Designing an antibody Fv against an ArnR1-like protein

The target is an ArnR1-like winged helix-turn-helix domain-containing protein.

Target sequence: MIEEKDPINSAVLVSKRSRLEIYLDVLQAIANGTSKATRIMYSANLSWKPLKETLTFLTEKGLIEVKKSRKSKRYYITPKGLRVLEYFKKLQEKIFSSS

Starting Fv, numbered sequentially along each chain: VH: EVQLLESGPELVRLGASVKVSCKASGYTFTYSYMYWVKQSHGKSLEWIGYISYTTGHASYNQKFKGKATLTVDKSSSTAFMHLNSLTSEDSAVYYCARGDYSSDDGVPLRYWGQGTSVTVSS VL: DIVMTQAAPSVPVTPGESVSISCRSSKSLLFLPDEHELYWFLQRPGQSPQLLIYRASNRASGVPDRFSGSGSGTAFTLRISKVEAEDVGVYYCMQDNNKPVTFGGGTKLDVK

Here is the predicted structure of the unmutated complex.
Amino acid sequence: MIEEKDPINSAVLVSKRSRLEIYLDVLQAIANGTSKATRIMYSANLSWKPLKETLTFLTEKGLIEVKKSRKSKRYYITPKGLRVLEYFKKLQEKIFSSS
Amino acid sequence: EVQLLESGPELVRLGASVKVSCKASGYTFTYSYMYWVKQSHGKSLEWIGYISYTTGHASYNQKFKGKATLTVDKSSSTAFMHLNSLTSEDSAVYYCARGDYSSDDGVPLRYWGQGTSVTVSS
Amino acid sequence: DIVMTQAAPSVPVTPGESVSISCRSSKSLLFLPDEHELYWFLQRPGQSPQLLIYRASNRASGVPDRFSGSGSGTAFTLRISKVEAEDVGVYYCMQDNNKPVTFGGGTKLDVK
């Protein structure tokens, strides 16, 4: 299970997010314009290790891309990543609806 | 309807620069990318790169990195491609093309400009 | 880079007949289950490219149903049934599975 931050939400939640939910949270944060890993970590409520694993996976799948400078990395959603994000959002709505 | 209007033909000298514009109208730019494509006379199409209207982030075909620079101006709904250090090999028609990623199937290269002819002379 | 190959540089056809145009990729274009990042364009003389087929088999809006796409993996086909005079032009396949985005060399449809 991927480790999350330990605020009151972590203490109250009995279960961890699924891997799919974590990927979606990270992809959504990046699509919203969050490009630095530390900001993505905060926005997606992740610790460093699961964040790094997620960013690696999304990059390998071509859903995000990395822009490197000498000492910084910035992450951007790709056109394919945006298409996949919208697809997953529609699927999530069906899965978690009360109907 | 989405329309892409490119700037007019360019006749430029060796070693100079040119800036091609592509003005979009119709849809809003939320979650939109602009692609740039080169077609040399009588040849196939080559992808130059794309740029996000949301972030201004551009991604390039390695072949054109250093040659082409993509920018956007959200306020005028206009994308730009700057070509530097022009040689005869840069003579081509340059297209802008836009994907539709809002509420549709997320189709790249859905809408095309009319093309901008760039002719590099000695 | 993924190389896109259209083996036939031109294909002659008589109006009312059917034609198939082939495209092969050097690597699989499968992105998601049953979803290939393969696209077909028509460039009529003096015009910009027009999208015909997206993700191997889906017709773009406004494209007549005489156009259909098929194939999977590395081999794809565009079929045009009952060819009309307006179908003249060059047909390009394109992949958007891996960067750089690459196009085939084109197949000219020579309508008599």

All structures and effects on binding are a model's predictions, plausible but unmeasured.

1. What does VL R55Y do to a CDR-L2 arginine that lies against the like-charged target R83? Result: a predicted loss. Tyrosine still touches R83, whose salt bridge with VL E35 gives way to one with VL D96. This rearrangement may cost more than removing the repulsion saves.

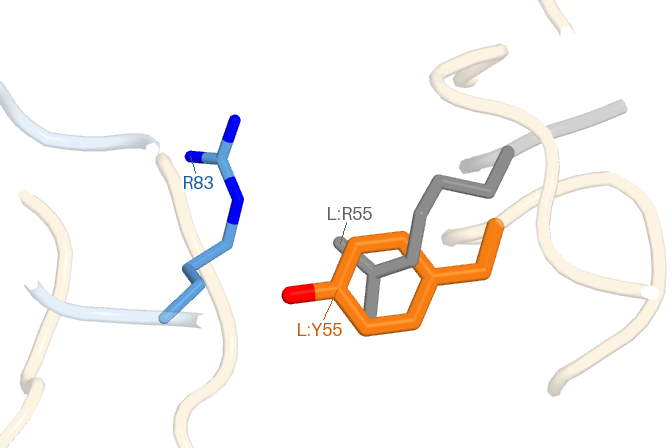
VL R55Y beside target R83, with the old side chain gray, the new one orange and target residues blue. Dashes in these pictures mark polar contacts in a single prediction; the text goes by what most predictions agree on, which may be fewer bonds.

2. VH Y35 and G106 graze target P79 and R83, respectively, while VL F31 covers target L63, K80 and V84. How does VH Y35W/G106K with VL F31Y fare? Result: it underperforms the start in silico. W35 finds no stable contact, K106 meets R83, and VL Y31 adds a hydrogen bond to the target K61 backbone. Repulsion from R83 may contribute, as may a hydrogen bond lost between VL N97 and K80.

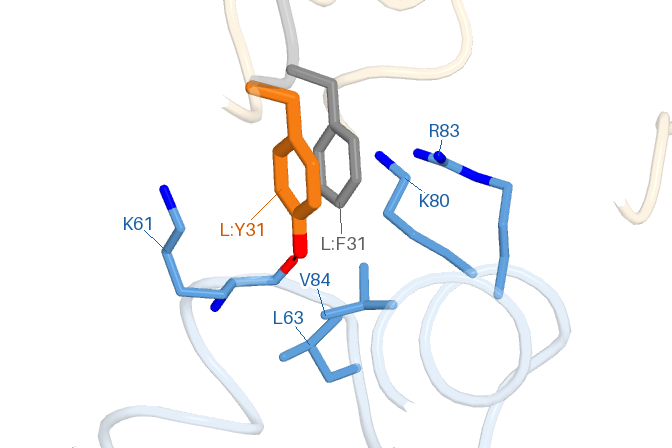
VL F31Y among target K61, L63, K80 and V84.

3. In CDR-H1, VH Y33 hydrogen-bonds to the target I77 backbone and rests on T78, P79 and L82. What if VH Y33F removes its hydroxyl? Result: a predicted gain, making this the running best. F33 packs against the same residues, while VH Y31 and S103 gain hydrogen bonds to target N32 and K90. This largely nonpolar patch seems to suit a plain ring.

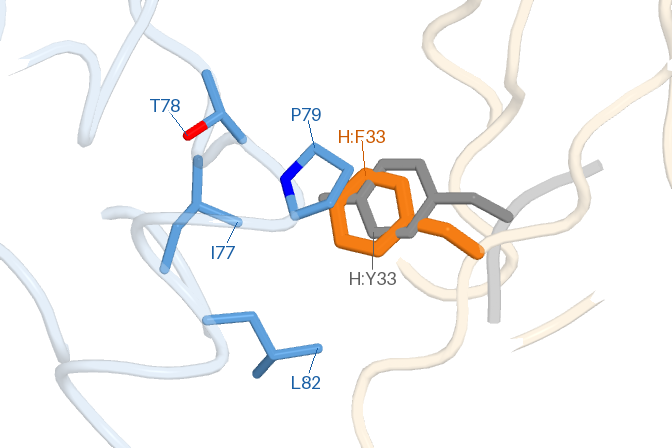
VH Y33F beside target I77, T78, P79 and L82.

4. In CDR-L1, VL F31 touches target L63, K80 and V84, and VL E35 forms a salt bridge with target R83. What follows from VL F31L/E35Q? Result: predicted affinity is higher, and both replacements are kept. L31 retains K80 and V84, Q35 meets target Y87, and VL L32 settles onto V84 and Y87. The loop's new packing probably outweighs the lost bridge, though neither replacement is tested alone.

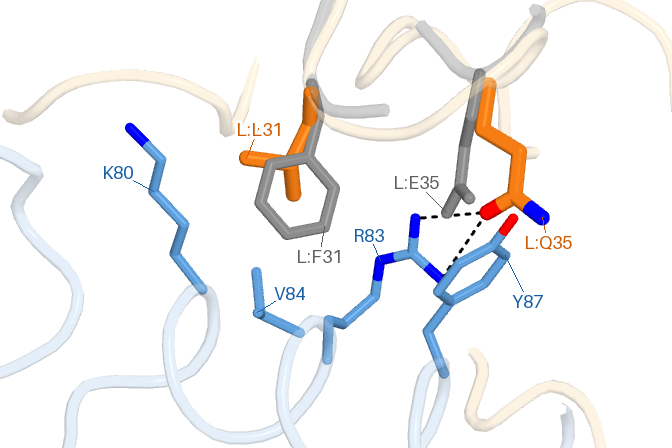
VL F31L/E35Q near target K80, R83, V84 and Y87.

5. VH Y101, in CDR-H3, only brushes target L82. Does VH Y101F matter? Result: predicted affinity is about the same, so the running best stands. Phenylalanine packs more fully on L82, apparently too small a change to count.

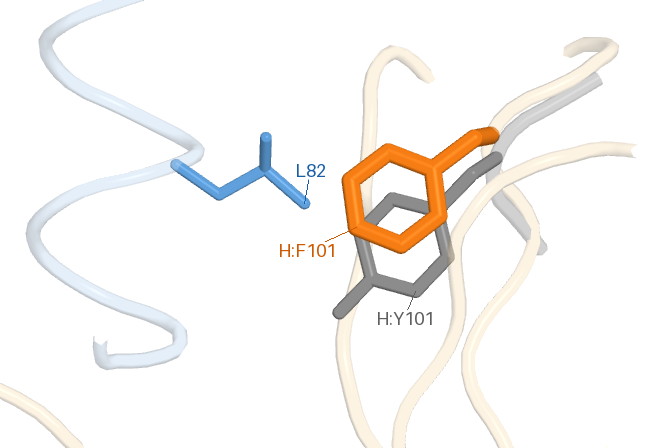
VH Y101F beside target L82.

6. VH S59 hydrogen-bonds to target E65, VL P33 touches target Y87, and VL N97 has a backbone hydrogen bond with target K80. What about VH S59K with VL P33L/N97E? Result: the variant is less likely to bind, by the model. K59 touches E65, L33 keeps Y87, and E97 adds a salt bridge to K80. However, VL K99 loses its bridge to E65, perhaps disturbed by the added lysine.

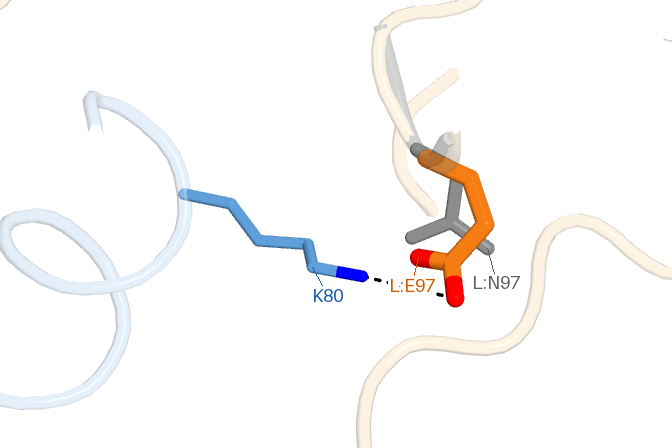
VL N97E beside target K80.

7. VH Y101 skims target L82, VL L32 touches target V84 and Y87, and VL Q35 also meets Y87. How does VH Y101F with VL L32F/Q35E compare? Result: a predicted loss. F101 contacts target P79, L82 and R83, F32 keeps the leucine's partners, and E35 regains its R83 bridge. Yet VL L31 leaves V84 and VL P33 leaves Y87, suggesting a poorer loop fit.

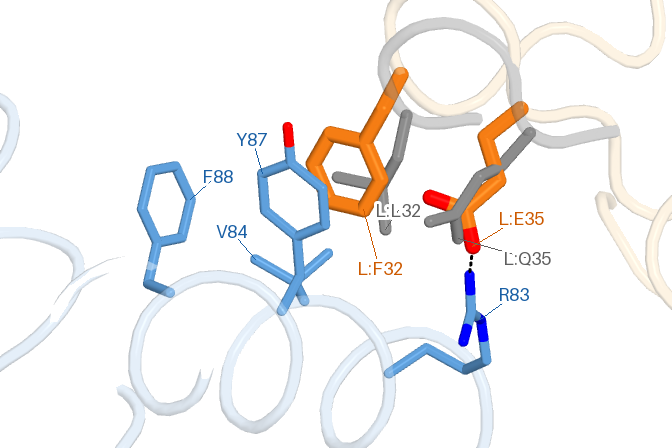
VL L32F/Q35E near target R83, V84, Y87 and F88.

8. With VH Y101 at the edge of target L82 and VL P33 on target Y87, what comes of VH Y101W with VL P33K? Result: predicted affinity is lower. Tryptophan lies against L82, but K33 has no lasting partner. Losing proline's packing or stiffness may be responsible, although the larger ring could share the blame.

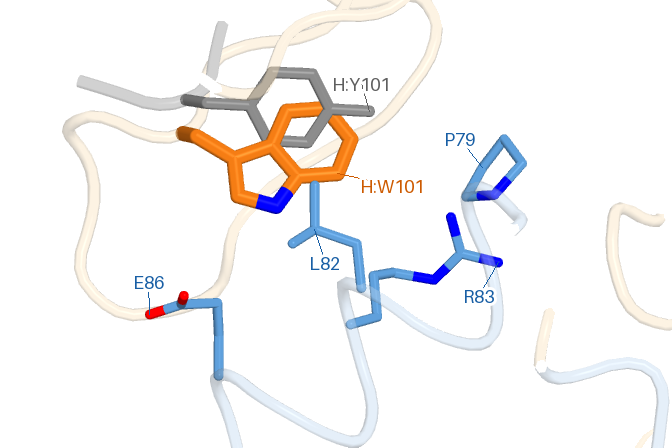
VH Y101W near target P79, L82, R83 and E86.

9. VH G106, in CDR-H3, scarcely reaches target R83. What does VH G106S change? Result: essentially a tie in silico, and glycine stays. Serine hydrogen-bonds to target E86, which may merely replace bonds to water.

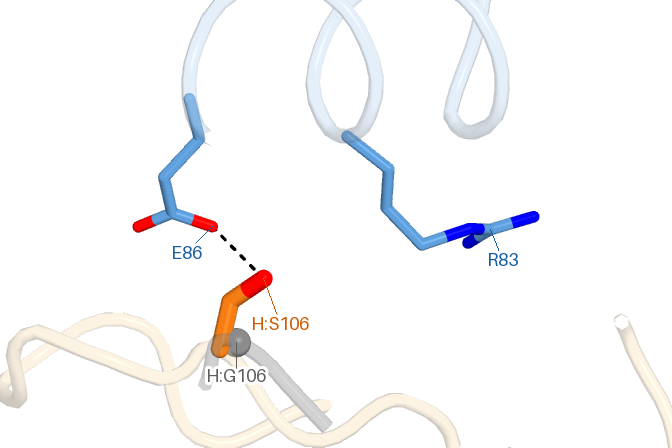
VH G106S near target R83 and E86.

10. VH S59 hydrogen-bonds to target E65, and VL E37 forms a salt bridge with target R83. How does VH S59E with VL E37W perform? Result: a large predicted loss. E59 puts a negative charge beside E65, while W37 trades the bridge for packing on target K80, R83 and V84. Both changes plausibly spoil the charge match.

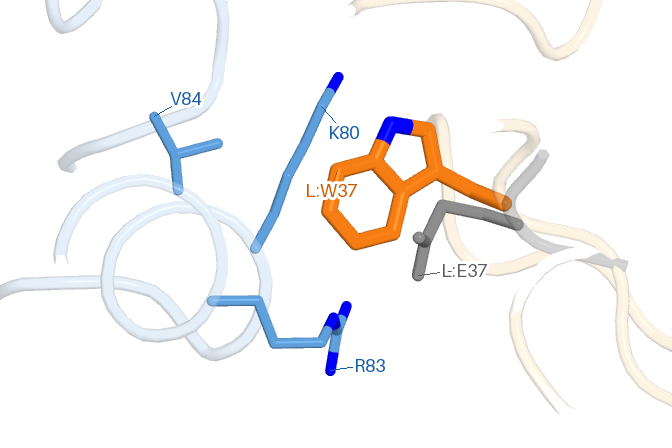
VL E37W near target K80, R83 and V84.

11. VH T30 has no stable contact, VH T55 rests on target Y76, and VH Y101 brushes target L82. What happens with VH T30K/T55S/Y101F? Result: it outperforms the running best in silico and takes its place. K30 grazes target N32, S55 keeps Y76, and F101 covers target P79, L82 and R83. VH D104 also gains a salt bridge to target K90. Since Y101F alone changes little, the benefit probably depends on the other replacements or the combination.

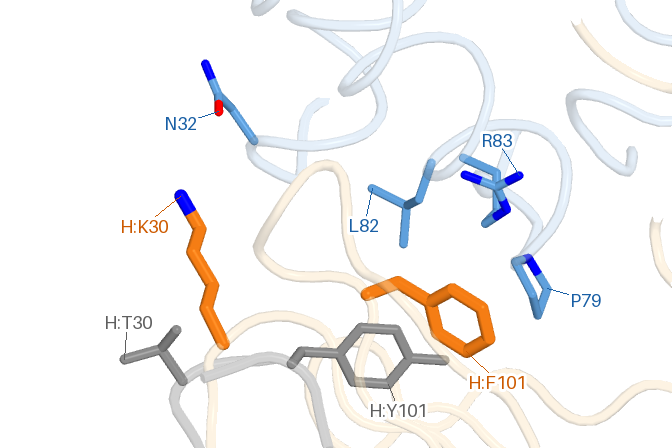
VH T30K/Y101F with target N32, P79, L82 and R83.

12. In CDR-H2, VH Y50 hydrogen-bonds to target E65 and leans on P79. What is the effect of VH Y50E? Result: lower predicted affinity. Glutamate keeps P79 but loses the hydrogen bond, and an acid is probably a poor neighbor for E65.

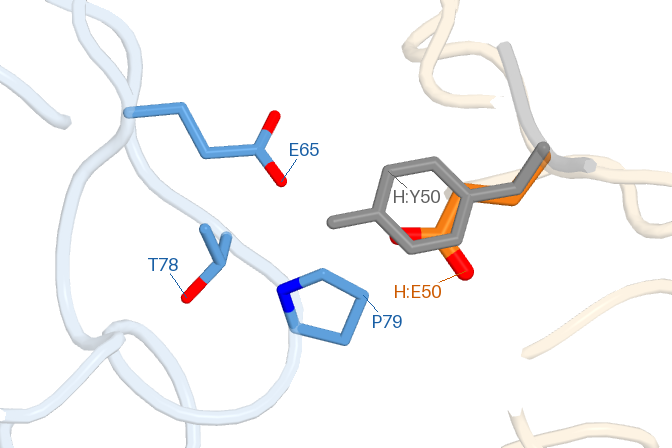
VH Y50E near target E65, T78 and P79.

13. VH Y50 and S59 both hydrogen-bond to target E65, while VH S103 skims target E86. Where does VH Y50F/S59G/S103E lead? Result: it underperforms in silico. F50 packs against target E65, T78 and P79, G59 hardly reaches E65, and E103 has no steady partner. Losing the hydroxyl bonds likely matters, as may losing the bridge from VH D104 to target K90.

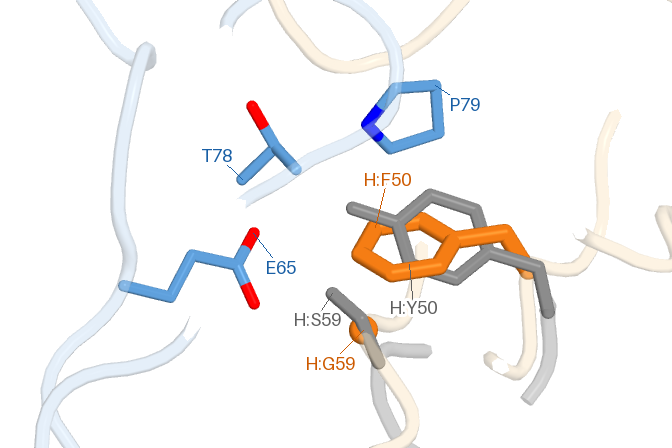
VH Y50F/S59G near target E65, T78 and P79.

14. VH K30 grazes target N32, while VH H57 hydrogen-bonds to target E65 and touches K67 and Y76. How does VH K30Y/H57R fare? Result: by the model, it is far less likely to bind. Y30 makes no stable contact, and R57 keeps the packing without the E65 bond. That loss, and a positive charge near K67, may explain the drop, though VL Q35 also loses a hydrogen bond to target R83.

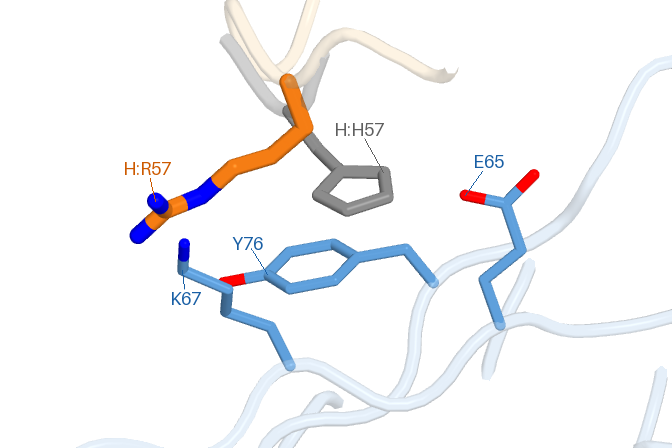
VH H57R near target E65, K67 and Y76.

15. VH H57 engages target E65, K67 and Y76, and VH F101 covers target P79, L82 and R83. What does VH H57T/F101W bring? Result: a predicted loss. T57 keeps K67 and Y76 but drops the E65 bond, while W101 keeps P79 and L82 but leaves R83. Either missing contact could contribute.

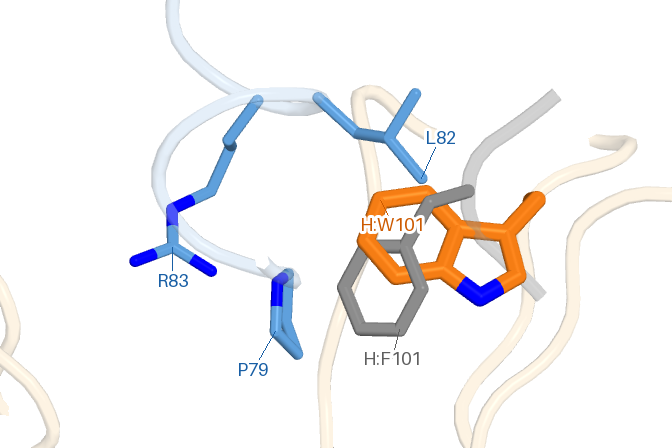
VH F101W near target P79, L82 and R83.

The overall best comes from step 11. It carries VH T30K/Y33F/T55S/Y101F and VL F31L/E35Q, a large predicted gain over the start.

Final Fv: VH: EVQLLESGPELVRLGASVKVSCKASGYTFKYSFMYWVKQSHGKSLEWIGYISYTSGHASYNQKFKGKATLTVDKSSSTAFMHLNSLTSEDSAVYYCARGDFSSDDGVPLRYWGQGTSVTVSS VL: DIVMTQAAPSVPVTPGESVSISCRSSKSLLLLPDQHELYWFLQRPGQSPQLLIYRASNRASGVPDRFSGSGSGTAFTLRISKVEAEDVGVYYCMQDNNKPVTFGGGTKLDVK

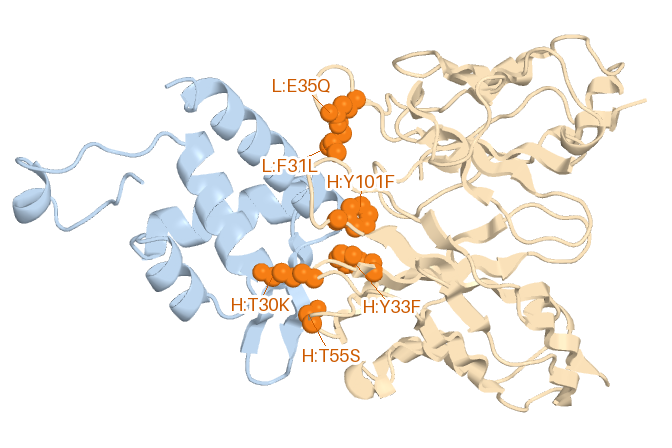
The final complex, with the target pale blue, the binder pale orange and the replaced side chains as orange spheres.

For this target, the predictions favor phenylalanines at VH 33 and 101 over target P79 and L82, with the clearer evidence at 33. Around target E65 they favor the hydrogen-bond donors VH Y50, H57 and S59, backed by the positive VL K99. On target V84 and Y87 they prefer the modest nonpolar side chains of VL L31, L32 and P33, alongside neutral VL Q35. Acids at VL 37 and VH 104 complement target R83 and K90.

The predictions discourage removing donors or adding acids near target E65, and putting bulky rings at VL 32 or 37, though most of this evidence comes from combined replacements. An added hydrogen bond or salt bridge does not ensure a predicted gain, especially when existing contacts are lost with it.